Scientist: The target is a bacterial AraC-type arabinose-binding/dimerisation domain-containing protein.

Target sequence: MKVIDTKSQIAFTSEAKNSFIIFDSDQARLAMFCSEAGQGVKKCRSNSRVIMTVLEGKGIFLTDDKEVEGGPGSIIIWEPGESHGYIAKTRLVFVATIAPRP

Starting minibinder: SVSARAMEIFLRMLYHMGALTDEEYEEAIRAVRSGRNPERQVLEALRRKGEEGLVEEFEEFLEERRRQ

Modelled complex:
Amino acid sequence: MKVIDTKSQIAFTSEAKNSFIIFDSDQARLAMFCSEAGQGVKKCRSNSRVIMTVLEGKGIFLTDDKEVEGGPGSIIIWEPGESHGYIAKTRLVFVATIAPRP
Amino acid sequence: SVSARAMEIFLRMLYHMGALTDEEYEEAIRAVRSGRNPERQVLEALRRKGEEGLVEEFEEFLEERRRQ
Repeated sequence: MKVIDTKSQIAFTSEAKNSFIIFDSDQARLAMFCSEAGQGVKKCRSNSRVIMTVLEGKGIFLTDDKEVEGGPGSIIIWEPGESHGYIAKTRLVFVATIAPRP
Repeated sequence: SVSARAMEIFLRMLYHMGALTDEEYEEAIRAVRSGRNPERQVLEALRRKGEEGLVEEFEEFLEERRRQ
């Protein structure tokens, strides 16, 4: 069993979106992303299922034809192969779960 | 400099989100740390995967870096 305290790992940088691996296995990778307002990823795809769990801030979460706002406690789930992305509206912290490992 | 650091942060983000394989990431990071430019190899890897959105993101990142 592993326990990870995400609050102690939050860090931002102005150069680019900041990220950290917090857990990595064949069955799943968990990575934390820390974005300043305006940072994000417009569109990408994964053969794995992508789940973003918002811890702090607000963002717009995207697929090809839809966008939704998410804040603390939001869980956004994309299907394998579905276009996914986000844009931070404020400072935004989320954990991305990618299963299986990409 | 800021550009080398920014490149490593961007490459790390690509790797963490699963856009680069272990091997692709290791080669790109090795290139940056050796003072070499990983741009072409990273663009080729993303194009091979059909990640046109990430190609655009990386090109925009590179363009901003050249302006600064």

Colleague: All structures and binding outcomes here are computed predictions rather than measurements.

Scientist: With the starting binder as the template, what does p.Asp22Tyr do?

Colleague: It is predicted to bind worse. Asp22, in the binder's second helix, forms a salt bridge with target Arg101. Tyrosine has no reliable modelled placement, but losing the negative charge is a plausible cause.

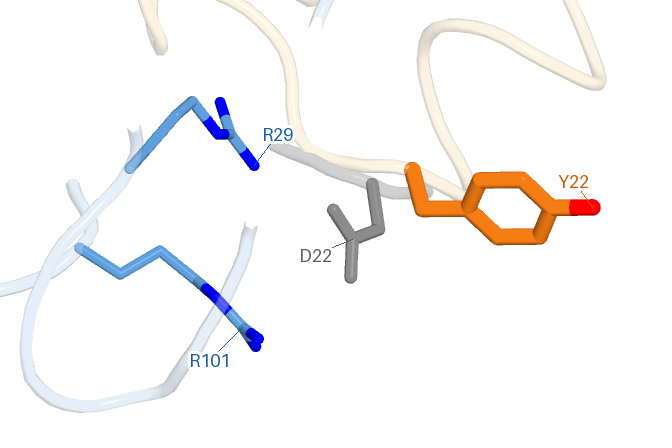
The p.Asp22Tyr site, with the old side chain gray, the new one orange, and target Arg29 and Arg101 blue. Only one of the repeated predictions is pictured each time, with dashes for its possible hydrogen bonds; some don't hold up in repeat predictions, and the text doesn't count them.

Scientist: What about p.His16Asn, in the first helix?

Colleague: Predicted affinity is higher, so this variant becomes the template. Asparagine keeps histidine's hydrogen bond to target Ser19 and contact with Ile21, but stops packing against Ser19 and Phe20. The smaller side chain may let its neighbours settle: binder Arg12 gains a hydrogen bond to target Ser19's backbone, while binder Tyr15 gains one to target Arg29 and rests against Ile21.

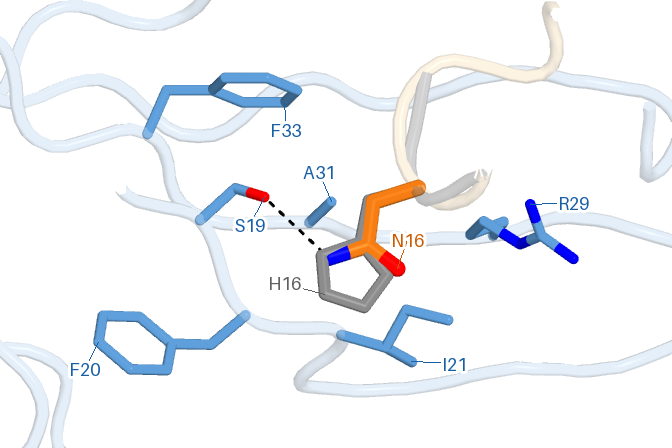
The p.His16Asn edit beside target Ser19, Phe20 and Ile21.

Scientist: And p.Asp22Met?

Colleague: The modelled interaction gets weaker. Methionine lies against target Arg101 and forms a backbone hydrogen bond with Pro102. That apparently cannot replace the salt bridge and binder Tyr15's hydrogen bond to target Arg101, both now lost.

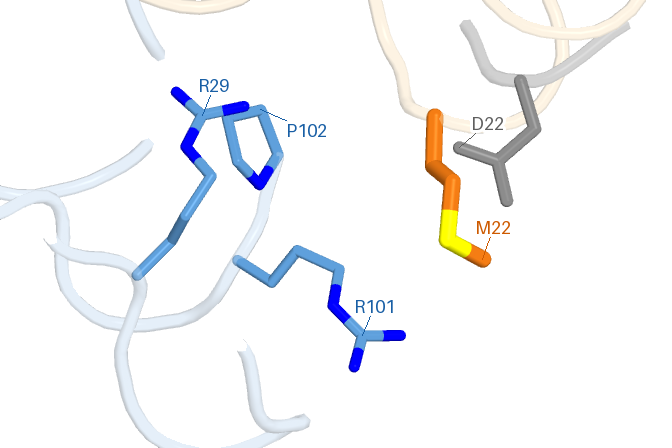
The p.Asp22Met edit with target Arg29, Arg101 and Pro102.

Scientist: How does p.Asn16Phe fare?

Colleague: Predicted affinity is about the same, and the template stays. Phenylalanine trades the hydrogen bond to target Ser19 for broad packing, including target Ala31, Phe33 and Ile98. Binder Ile9, Met17 and Glu51 each lose packing elsewhere, which may cancel the gain.

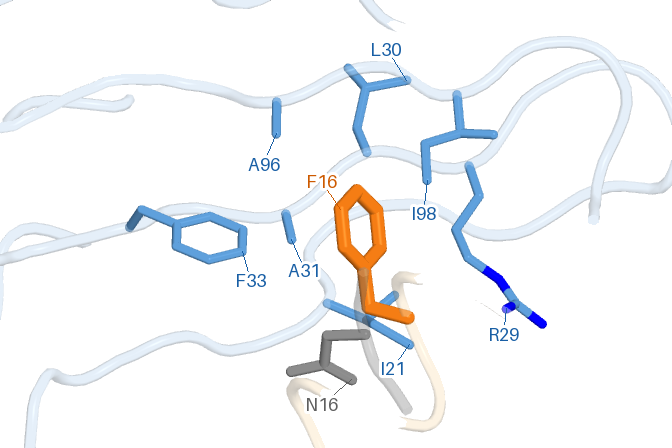
The p.Asn16Phe edit among target Ile21, Ala31, Phe33 and Ile98.

Scientist: What happens with p.Ile9Tyr + p.Asp22Gln?

Colleague: The pair is predicted to bind more weakly. In the binder's first helix, Ile9 sits against target Thr13 and Ala16, whereas tyrosine only grazes Thr13 and Asn18. Glutamine hydrogen-bonds to target Arg101 without pairing charges, and binder Tyr15 loses its bond to that arginine. Either edit could be responsible.

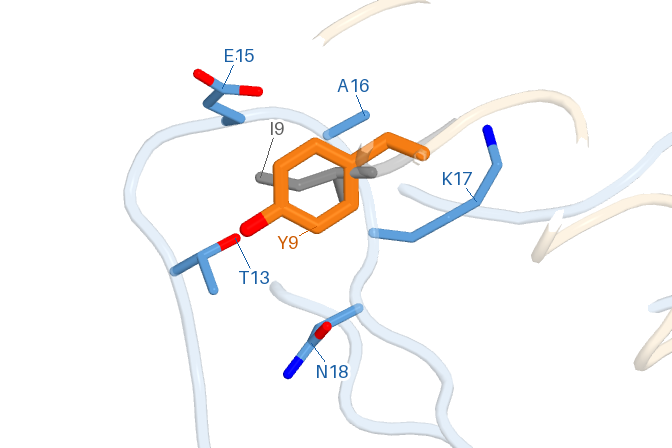
The p.Ile9Tyr edit near target Thr13, Ala16 and Asn18.

Scientist: What does p.Asp22Pro give?

Colleague: Much lower predicted affinity. The salt bridge to target Arg101 is no longer possible, and proline may also disturb the helix, though no dependable pose emerges to show it.

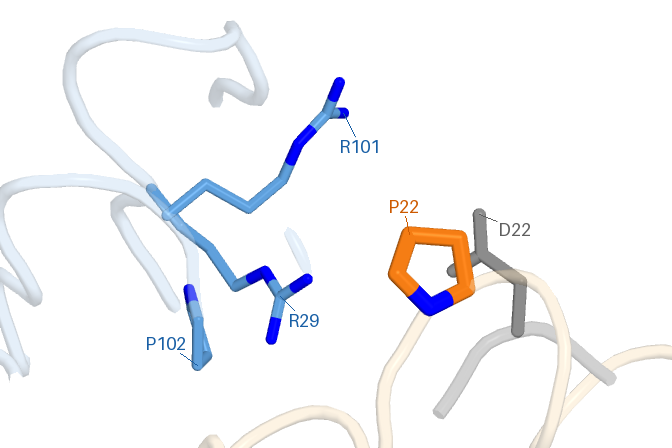
The p.Asp22Pro edit alongside target Arg29, Arg101 and Pro102.

Scientist: And p.Glu57Ala, in the fourth helix?

Colleague: That variant is predicted to bind far worse. Binder Glu57 forms a salt bridge with target Lys17 and a hydrogen bond to target Lys42's backbone. Alanine's placement is uncertain, but a methyl group can supply neither interaction.

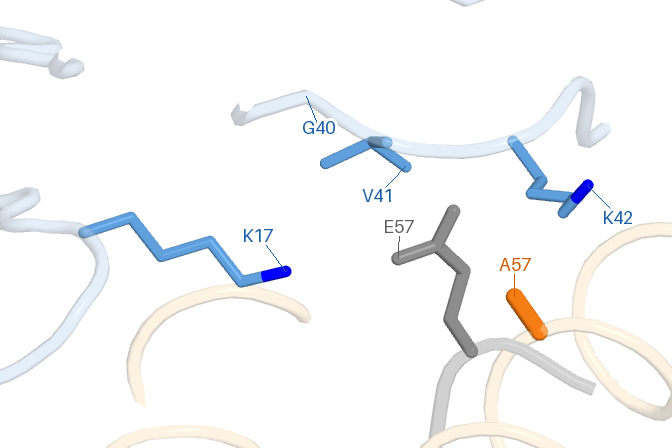
The p.Glu57Ala edit with target Lys17 and Lys42.

Scientist: How about p.Asn16Asp + p.Glu51Phe?

Colleague: Together they make the modelled interaction weaker. Aspartate keeps the hydrogen bond to target Ser19 and adds one to Phe20's backbone. Glu51, in a binder loop, touches target Cys44 and hydrogen-bonds to Arg45's backbone, while phenylalanine merely brushes Arg45. Binder Ile9 also loses its packing. The two edits' effects cannot be separated.

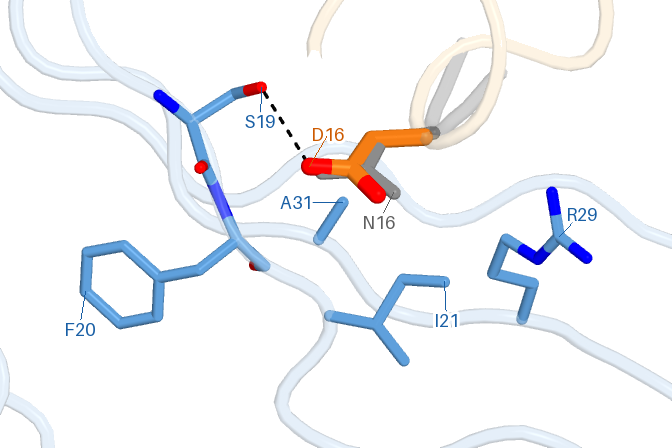
The p.Asn16Asp edit beside target Ser19, Phe20 and Ile21.

Scientist: What comes of p.Leu54Glu?

Colleague: Predicted affinity is far lower. Leu54, in the binder's fourth helix, rests against target Cys44. Glutamate cannot be placed with confidence, but a charge probably suits this nonpolar contact poorly.

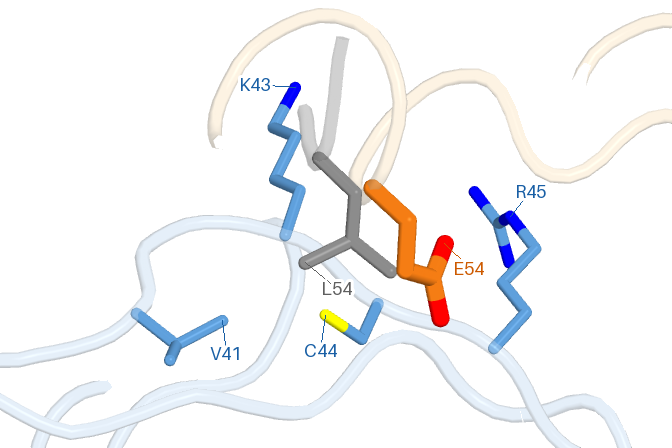
The p.Leu54Glu edit near target Val41, Cys44 and Arg45.

Scientist: And p.Tyr15Gln + p.Asn16Tyr?

Colleague: This variant is predicted to bind much more weakly. In the template, Tyr15 hydrogen-bonds to target Arg29 and Arg101, and Asn16 to target Ser19. Neither replacement has a trustworthy pose, so the contacts cannot tell us which matters more.

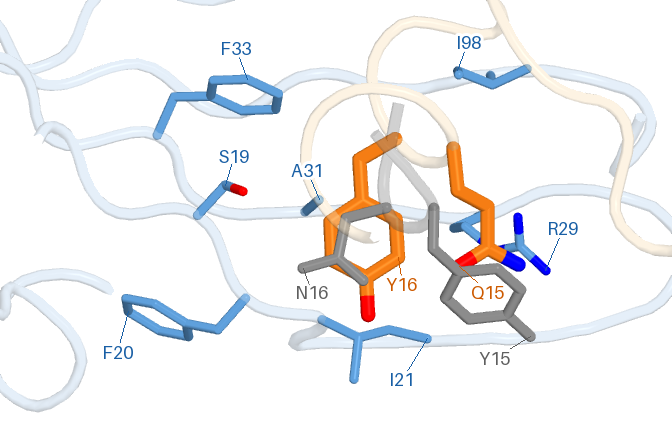
The p.Tyr15Gln + p.Asn16Tyr edits with target Ser19, Ile21 and Arg29.

Scientist: What does p.Glu57Asp do?

Colleague: The modelled interaction gets stronger, making this the template. Aspartate keeps glutamate's contacts and adds a salt bridge to target Lys42, so the shorter acid seems better placed between target Lys17 and Lys42. Binder Phe10 and Phe61 also gain packing against target Lys17 and Ala16, respectively.

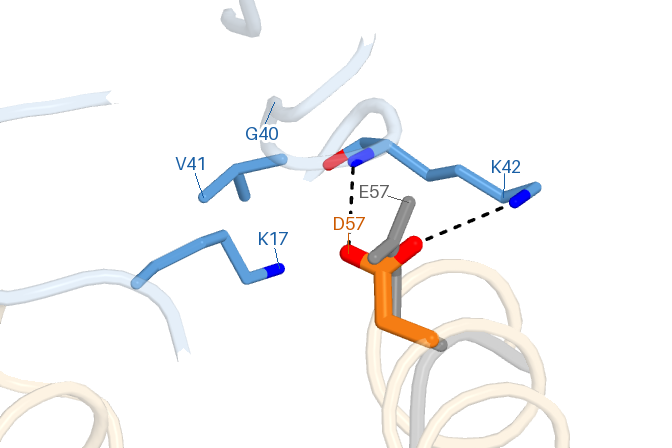
The p.Glu57Asp edit alongside target Lys17 and Lys42.

Scientist: What about p.Met13Gly + p.Glu51His?

Colleague: It is predicted to bind more tightly, and both edits join the template. Met13, in the binder's first helix, lies against target Lys17 and Phe33, whereas glycine hardly reaches Ser19 and Phe33. Histidine only skims target Cys44 and Arg45, without glutamate's hydrogen bond. Binder Ala6 gains contact with target Glu15, but binder Phe10 and Asp57 lose their interactions with target Lys17. These contacts do not explain the improvement.

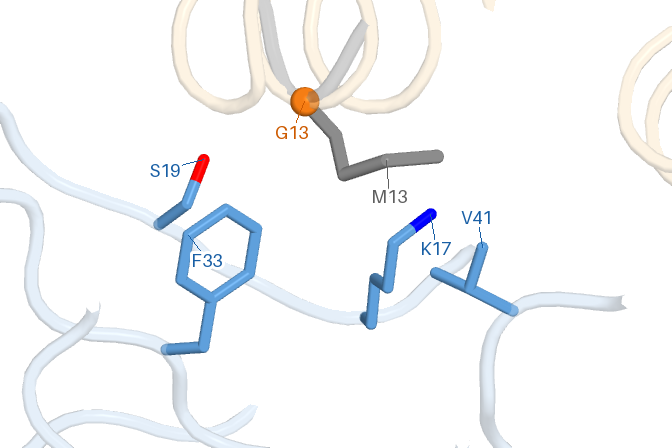
The p.Met13Gly edit near target Lys17, Ser19 and Phe33.

Scientist: How does p.Tyr15Asp fare?

Colleague: Its predicted affinity is much lower. The binder backbone still bonds to target Arg29, but tyrosine's packing there and its other hydrogen bonds to target Arg29 and Arg101 vanish. Despite its complementary charge, aspartate is probably too short to take over.

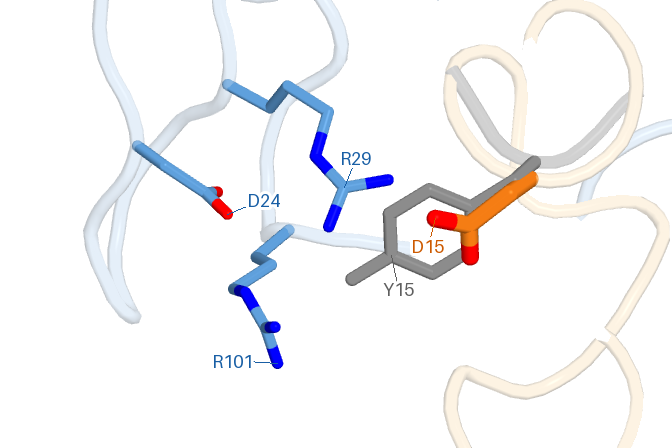
The p.Tyr15Asp edit with target Asp24, Arg29 and Arg101.

Scientist: And p.Phe10Leu, in the first helix?

Colleague: The modelled interaction gets far weaker. Phenylalanine leans on target Ala16, while leucine makes no lasting target contact. Binder Tyr15 and Arg65 gain contacts that do not compensate. The ring may also support the binder's fold, since the lost contact seems small for such an effect.

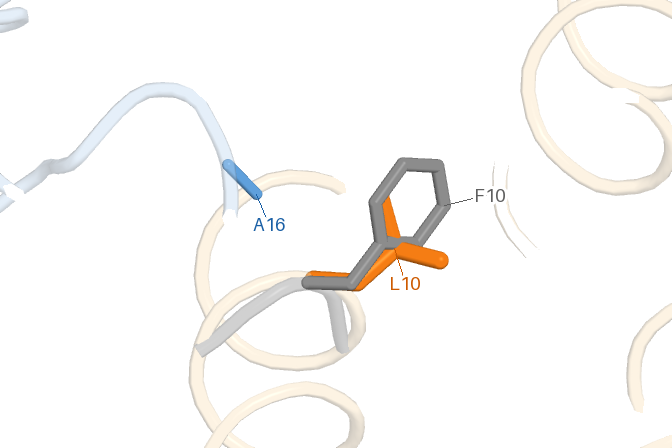
The p.Phe10Leu edit beside target Ala16.

Scientist: What happens with p.Asn16Trp?

Colleague: It is predicted to bind much worse. Tryptophan gives up the hydrogen bond to target Ser19 and covers much the same patch as phenylalanine at this position. Its greater bulk may shift the binder, whose Phe10 leaves target Ala16 and whose Asp57 loses the salt bridge to target Lys42.

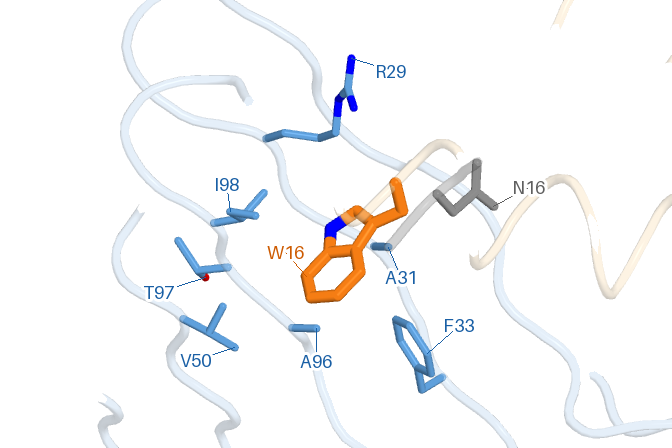
The p.Asn16Trp edit among target Ala31, Phe33, Ala96 and Ile98.

Scientist: How about p.Asn16His + p.Arg65Gln?

Colleague: The pair is predicted to bind better and becomes the template. Histidine keeps the hydrogen bond to target Ser19 and extends its packing from Ile21 to Ser19 and Phe20. In the binder's fourth helix, Arg65 rests on target Glu15, which glutamine scarcely meets. Binder Arg12 and Tyr15 lose the hydrogen bonds gained with asparagine. Neither edit can be credited alone, especially as the earlier prediction favors asparagine over histidine.

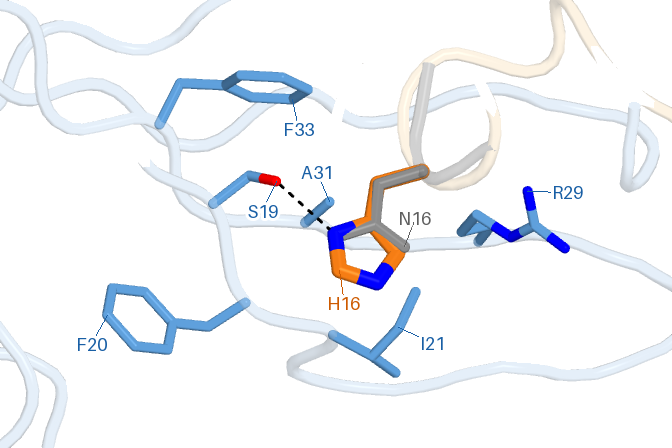
The p.Asn16His edit with target Ser19, Phe20 and Ile21.

Scientist: And p.Arg5Ile + p.Leu54Ala?

Colleague: Predicted affinity is far lower. Isoleucine cannot form the salt bridge between Arg5, in the binder's first helix, and target Glu15, while alanine offers target Cys44 less surface than leucine. Both placements are uncertain, and either loss could matter.

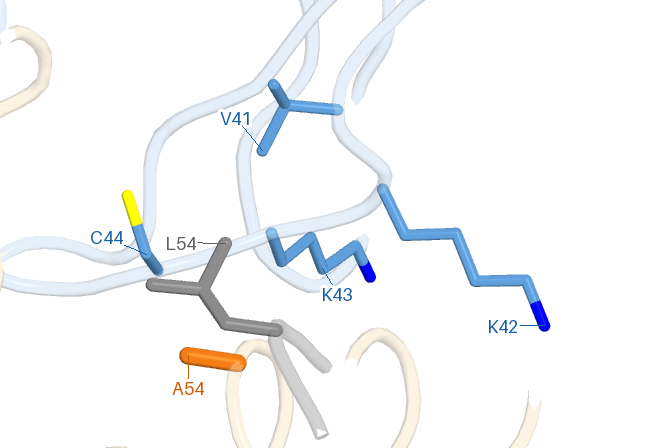
The p.Leu54Ala edit near target Val41 and Cys44.

Scientist: Which design is best overall?

Colleague: The one carrying p.Met13Gly + p.Glu51His + p.Glu57Asp + p.Arg65Gln, with position 16 back at histidine. It is predicted to bind far more tightly than the start, and its interface is modelled with confidence.

Its sequence: SVSARAMEIFLRGLYHMGALTDEEYEEAIRAVRSGRNPERQVLEALRRKGHEGLVEDFEEFLEEQRRQ

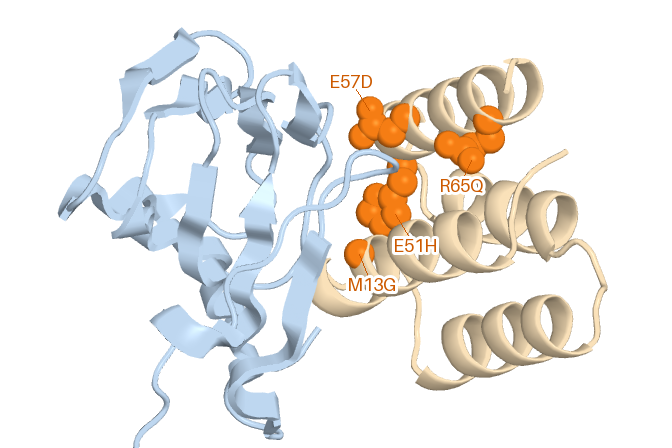
The final complex, with the target pale blue, the binder pale orange, and side chains that differ from the start as orange spheres.

Scientist: So what does this target want from a binder?

Colleague: The predictions favor acids facing its basic loop residues: binder Asp22 at target Arg101, and binder Asp57 and Glu60 at target Lys42. They also favor aromatic Phe10 against target Ala16, Tyr15 reaching target Arg29 and Arg101, and hydrophobic Leu54 against target Cys44. Binder position 16 suits histidine or asparagine bonding to target Ser19, and tolerates phenylalanine.

Binder Arg5 adds a salt bridge to target Glu15, and binder Ile9 and Met17 add nonpolar packing, though no variant isolates their roles or that of Glu60.

The predictions argue against removing the acids at binder positions 22 and 57, shrinking the aromatics at 10 and 15, putting an acid at 54, or placing tryptophan at 16, where extra local packing comes with losses elsewhere in the interface.